User: Here is the target, a Panacea domain-containing protein from Bacillaceae: MARALDVARYMIHLNNLGNAPRTGLTNLKIQKLLYYTFGMHRVMYGENLFNESISAWKYGPVVKEVYDAFKKYGYSNIEDDYWYEDYNITENEENAIVNTWKQLGQLPANILVEMTHNETPWLDAWRNDYNKVIEPRVIEEYFRQNYVATV

And here is the starting design, a 90-residue minibinder: GSGDFYDPERLYKVVVKEAGKLVDRLKEQIANGEDVSDVLEEAREQYEDYEVIAEMMKEDPKFSKIAAELVPILEELVKLLRKLEGEEEQ

Backbone model:
């Protein structure tokens, strides 16, 4: 089981490899990609990618611990270099990250935000006045129903 | 089963829809005499991102129809942005 920050660092590593999406990589975009990778990993392997909570914020799902690590960049692209760090990422975790990165990594952050705003996991948590946490099983059920068409 | 979950054609259609909404929003704000200075920078960033996506679509013949839908929207968007930036510079 990974730490959410290690997953984010792996995505930054992919961004630095020269096959990076030309639309850049911001804190906001990392948050959306973390959410989609989490859902994909649940569907693929039946396990949480990380144990940190995912919460419904105004601009979509957020992992607060990762948001705080990168908030120094504001709205700018993340420019950290993680080429030499130990990511502590298993093969299954890597598969989920790389698959999500290949398919969604080129999309602008505002497109990813709009996608989450139209999906029940974020919507239901956002409308809950008492608890903004998006439960892992809710994410998995939505992904199975809406993103796993033919397996 | 561990293959692609997302349909690229469906995702690109979301981009076309959102680009069109941005054009419509800017036209409406201009027509209503609203101040667009707060949204201008965001709109320019979105335009630049959409242009990158349009170039990616053009590199794959599979998406040529979607690219053909997006290109005129981006042409209109850039015209609006240039007009608004000319007004802002004065």

Where do they meet?

Advisor: The binder's N-terminal loop, through F5 and Y6, lies against target M40, V43, M44, Q103, L104 and Y147. Its first helix runs along target L107, I111, E114 and M115, and its second meets target R22, T23, Q106, P108 and N110. All structures and binding effects here are computed predictions, not experimental findings.

User: What is the predicted binding consequence of Y6I with E59K?

Advisor: A large improvement, so both changes are carried forward. In the binder's loop, I6 gives up the tyrosine's contacts with target Y36 and M40 but keeps L104, Y147 and the backbone hydrogen bond to Q103. Binder F5 gains target T100 and L104, so the smaller side chain may let the loop settle better. Position 59, in the second helix, has no steady target contact either way, though neither change is tested alone.

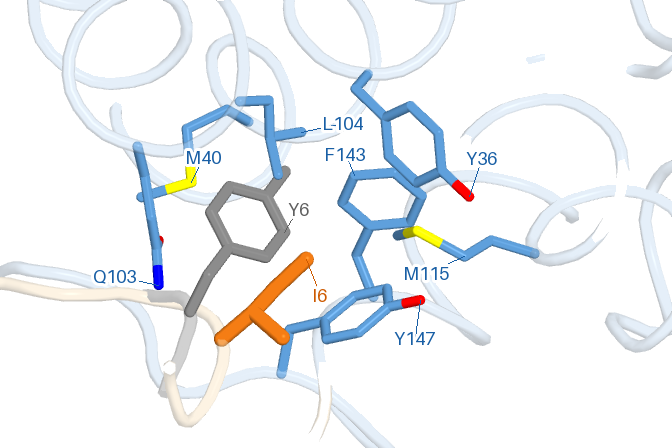
Y6I near target M40, Q103, L104 and Y147, with the old side chain gray, the new one orange and target residues blue. The close-ups each come from a single predicted structure, whose polar contacts are dashed; the text counts only contacts that most of the models share.

User: Characterise the expected effect of R10K with V14W.

Advisor: Strongly unfavourable against the best design so far. Both sit in the first helix. W14 keeps valine's contact with target I111 and adds E114, while K10 only grazes target N146. The binder shifts and its L11 loses target Q103 and L104, perhaps because the bulky ring has too little room.

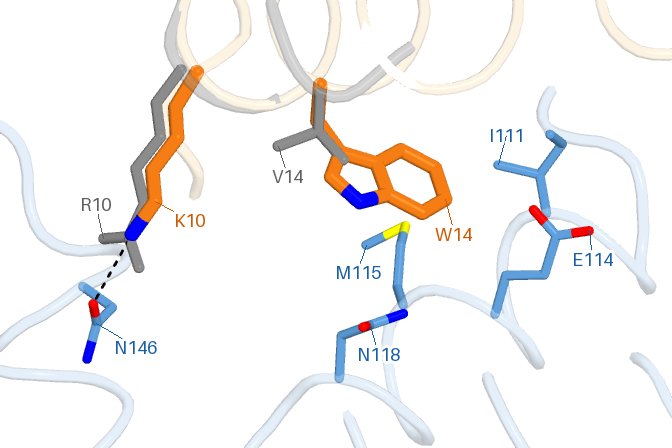
R10K and V14W near target I111, E114 and N146, with the old binder laid onto the new pose.

User: Does Q46V confer improved recognition of the target?

Advisor: No, predicted recognition worsens greatly. Q46, in the second helix, rests against target N110, which the shorter, nonpolar valine hardly reaches. The pose moves, and binder F5 loses its backbone hydrogen bond to target Q103. Glutamine's reach and polarity may suit this edge of the site.

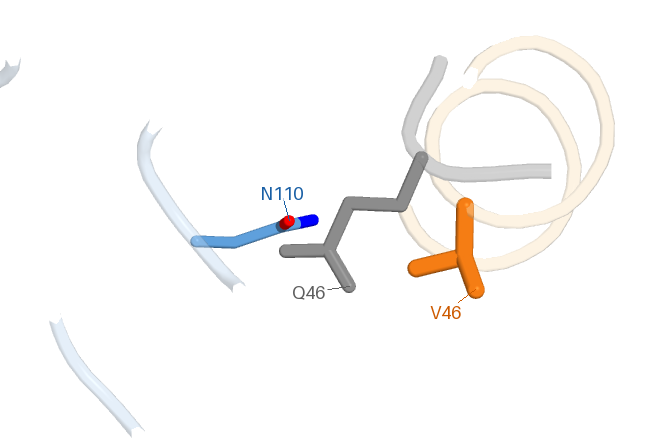
Q46V beside target N110, with the old binder laid onto the new pose.

User: How does V14W alone affect the thermodynamic favourability of binding?

Advisor: It goes down sharply in the model. W14 again lies on target I111 and E114 and the binder shifts, with its L11 losing target Q103 and L104 and its V15 losing I111. The tryptophan therefore does harm in this setting even without R10K.

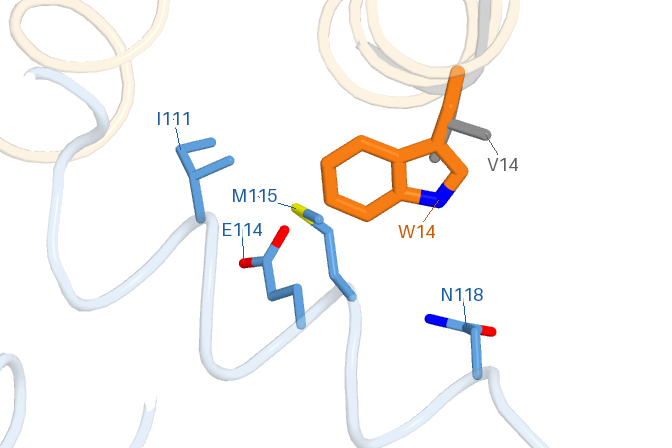
V14W near target I111, E114, M115 and N118, with the old binder laid onto the new pose.

User: Pick the right word for binding with V14W and E18L: stronger or weaker?

Advisor: Stronger, by prediction, and this becomes the best design so far. Binder E18 lay on target I111, close to the like charge of E114. Leucine removes that charge and packs against target E114, M115 and N118. In a shifted pose, W14 leaves I111 for target M115, N118 and E119, hydrogen bonding to E119. Since V14W alone is harmful, E18L apparently lets the ring find a better seat, although leucine's worth on its own is unknown.

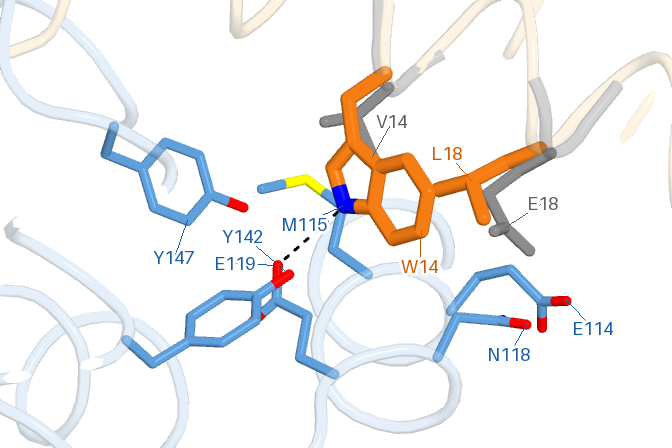
V14W and E18L near target E114, M115, N118 and E119, with the old binder laid onto the new pose.

User: Does E45Q compromise recognition of the target?

Advisor: Yes, predicted recognition suffers badly. E45, in the second helix, only brushes target N110, and the uncharged glutamine has no steady contact. So small a difference in contacts does not explain the drop.

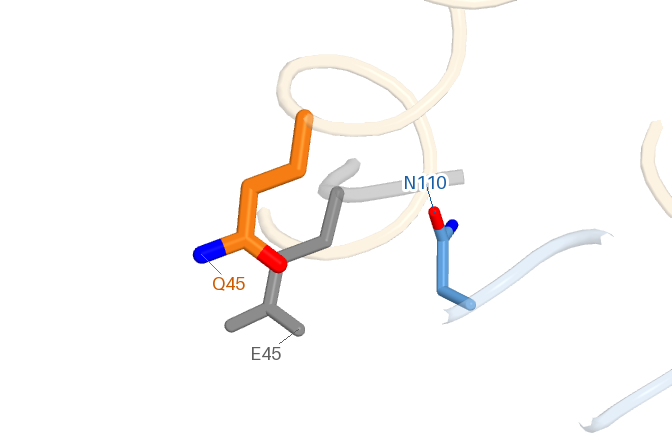
E45Q beside target N110.

User: Describe the modelled binding consequence of L22M.

Advisor: Improvement, and the change is kept. Neither side chain at this first-helix position touches the target steadily. Binder V15 gains target I111, while binder L11 loses L107 and binder I53 loses P108. Flexible methionine may adjust the helix packing, but the contacts give no clear reason.

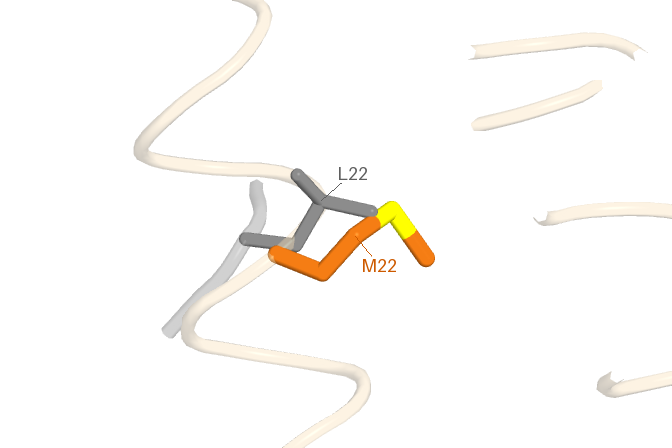
L22M, with no target residue close enough to be drawn.

User: Characterise the effect of R10K alone.

Advisor: Neutral: predicted binding is about the same, so R10 stays. The arginine hydrogen bonds to the backbone of target Q145, N146 and V148, whereas lysine keeps only the bond to V148. The extra bonds seem to add little.

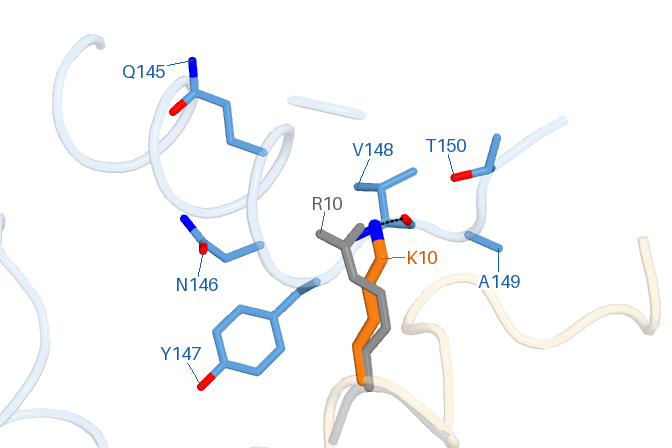
R10K near target Q145, N146 and V148.

User: Does D4R with I6V improve recognition?

Advisor: No, predicted recognition is far worse, and the model cannot place the binder with confidence. In the best design so far, loop residue D4 forms a salt bridge with target K102, and I6 lies against target M40, Q103, L104 and Y147. Arginine could repel K102 and valine could underfill the hydrophobic patch, but their effects cannot be separated.

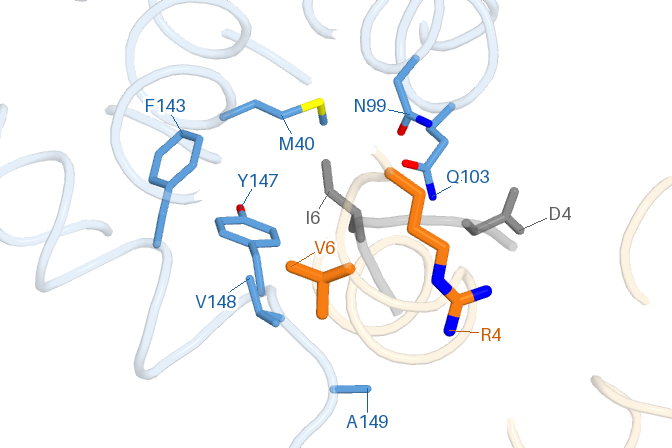
D4R and I6V near target M40, Q103 and Y147, with the variant laid onto the earlier design's pose.

User: How is the favourability of binding affected by I6M with V52L?

Advisor: It is predicted to go down, so neither is kept. M6 touches the same target residues as isoleucine. In the second helix, L52 keeps target P108 and adds R22, while binder M56 loses target L107. The stiffer, branched isoleucine may hold the loop better, or leucine may nudge the helix; the contacts do not settle it.

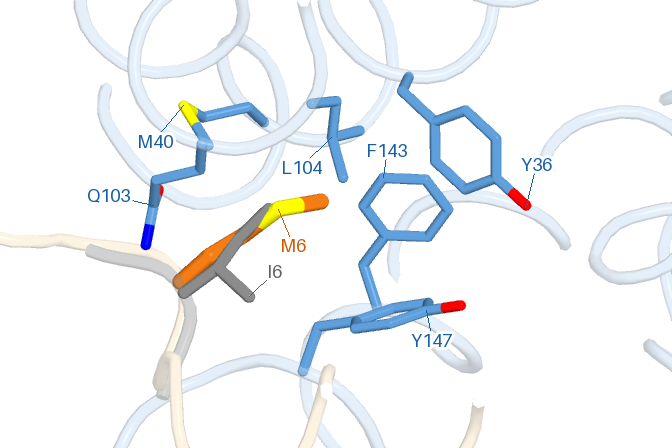
I6M near target M40, Q103, L104 and Y147.

User: Is binding stronger or weaker with Y50F?

Advisor: Stronger in the model, giving a new best design so far. Both rings pack from the second helix onto target I111. The tyrosine's starting hydrogen bond to target N110 is already gone, so shedding the hydroxyl plausibly suits this nonpolar contact. Binder M22 now reaches target I111 and E114, and binder F5 gains a backbone hydrogen bond with target A149.

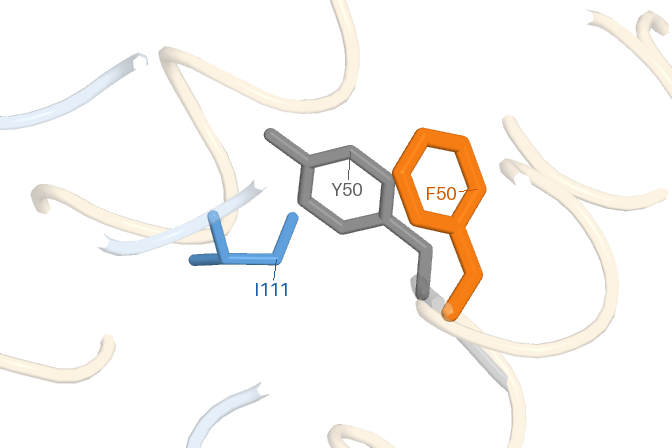
Y50F beside target I111.

User: Does F5L with Y12F compromise recognition?

Advisor: Yes, severely, according to the prediction. Binder F5 covers target M40, V43, M44 and V148, with backbone hydrogen bonds to Q103 and A149. Leucine retains only M40, which suggests that this patch needs the broad ring. Position 12, in the first helix, has no steady target contact before or after.

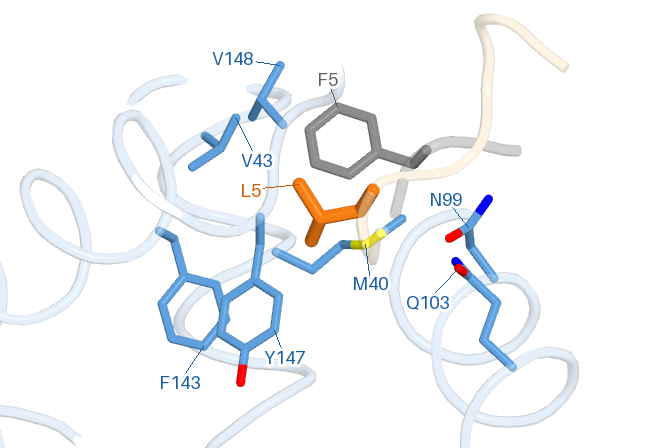
F5L near target M40, V43, Q103 and V148.

User: Briefly, what is the binding consequence of R10K with D38V?

Advisor: Essentially none is predicted, and neither is adopted. Lysine loses the hydrogen bond to the backbone of target Q145 but keeps that to V148. Position 38, in the second helix, stays out of steady contact with the target.

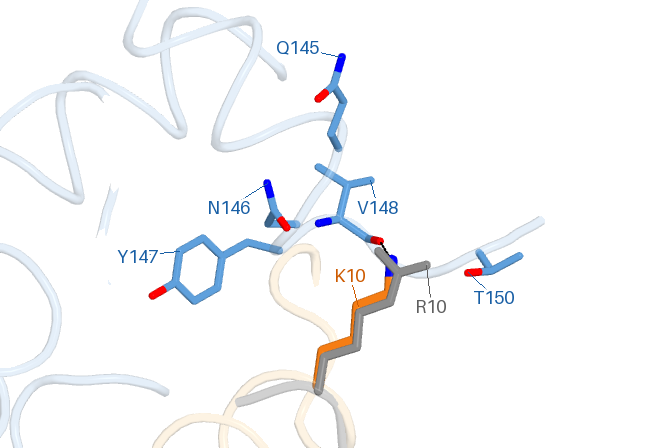
R10K near target Q145 and V148.

User: Characterise the effect of Y12F with K21M.

Advisor: Neutral: expected binding is about equal, so the best design so far stands. K21, in the first helix, only skims target E114 and N118, and methionine skims just N118. F12 again makes no steady contact. Its apparent harmlessness here points to F5L as the likely cause of the earlier drop.

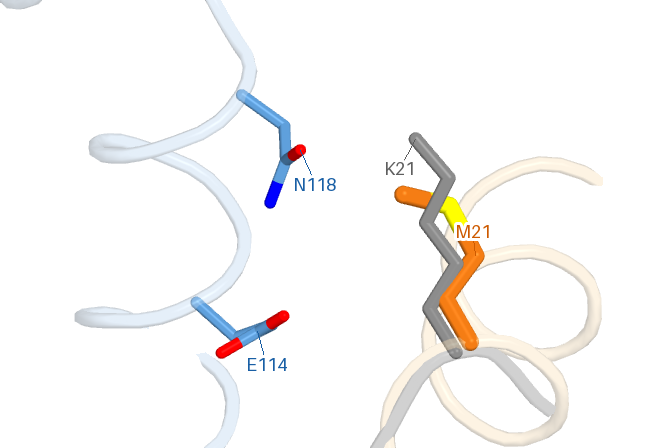
K21M near target E114 and N118.

User: Does R10K alone improve recognition now that F50 is in place?

Advisor: No, predicted recognition is essentially unaffected, and R10 remains. Lysine again keeps the bond to the backbone of target V148 and loses Q145. Either long, positive side chain appears adequate.

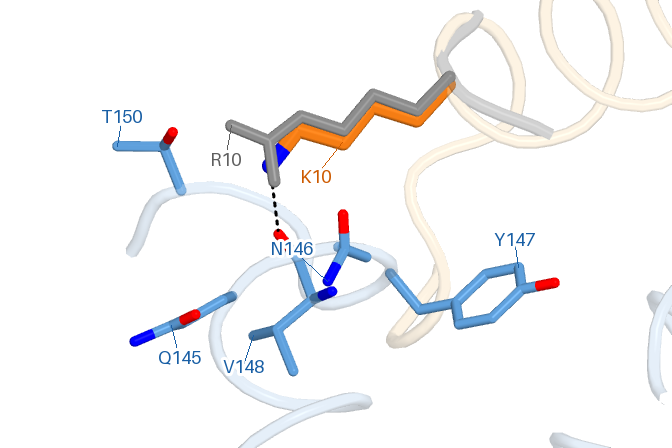
R10K beside the backbone of target Q145 and V148.

User: Which design is best overall?

Advisor: The one carrying Y6I, V14W, E18L, L22M, Y50F and E59K, which has a confidently modelled interface and is predicted to bind far better than the start: GSGDFIDPERLYKWVVKLAGKMVDRLKEQIANGEDVSDVLEEAREQYEDFEVIAEMMKKDPKFSKIAAELVPILEELVKLLRKLEGEEEQ

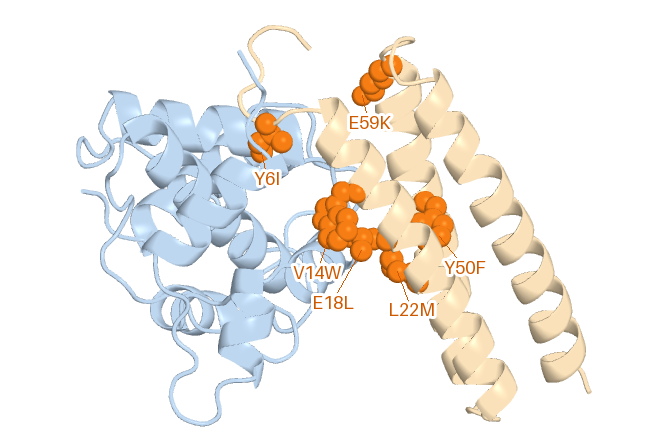
The whole final complex, with the target pale blue, the binder pale orange and side chains that differ from the start as orange spheres.

User: What does this target want from a binder?

Advisor: The predictions favour a loop anchored by an aromatic F5 on target M40, V43, M44 and V148, with I6 against L104 and Y147. The loop's backbone bonds to target Q103, Y147 and A149, and an acidic D4 pairs with target K102.

On the first helix, they favour W14 together with a nonpolar L18, covering target E114, M115, N118 and E119. Binder M22 and F50 add hydrophobic contact around target I111, while binder position 10 accepts arginine or lysine.

They disfavour W14 while E18 remains, and replacing binder Q46 with valine or E45 with glutamine near target N110. Shrinking F5 also looks costly, as do the pairs D4R with I6V and I6M with V52L, though those warnings come from combined changes.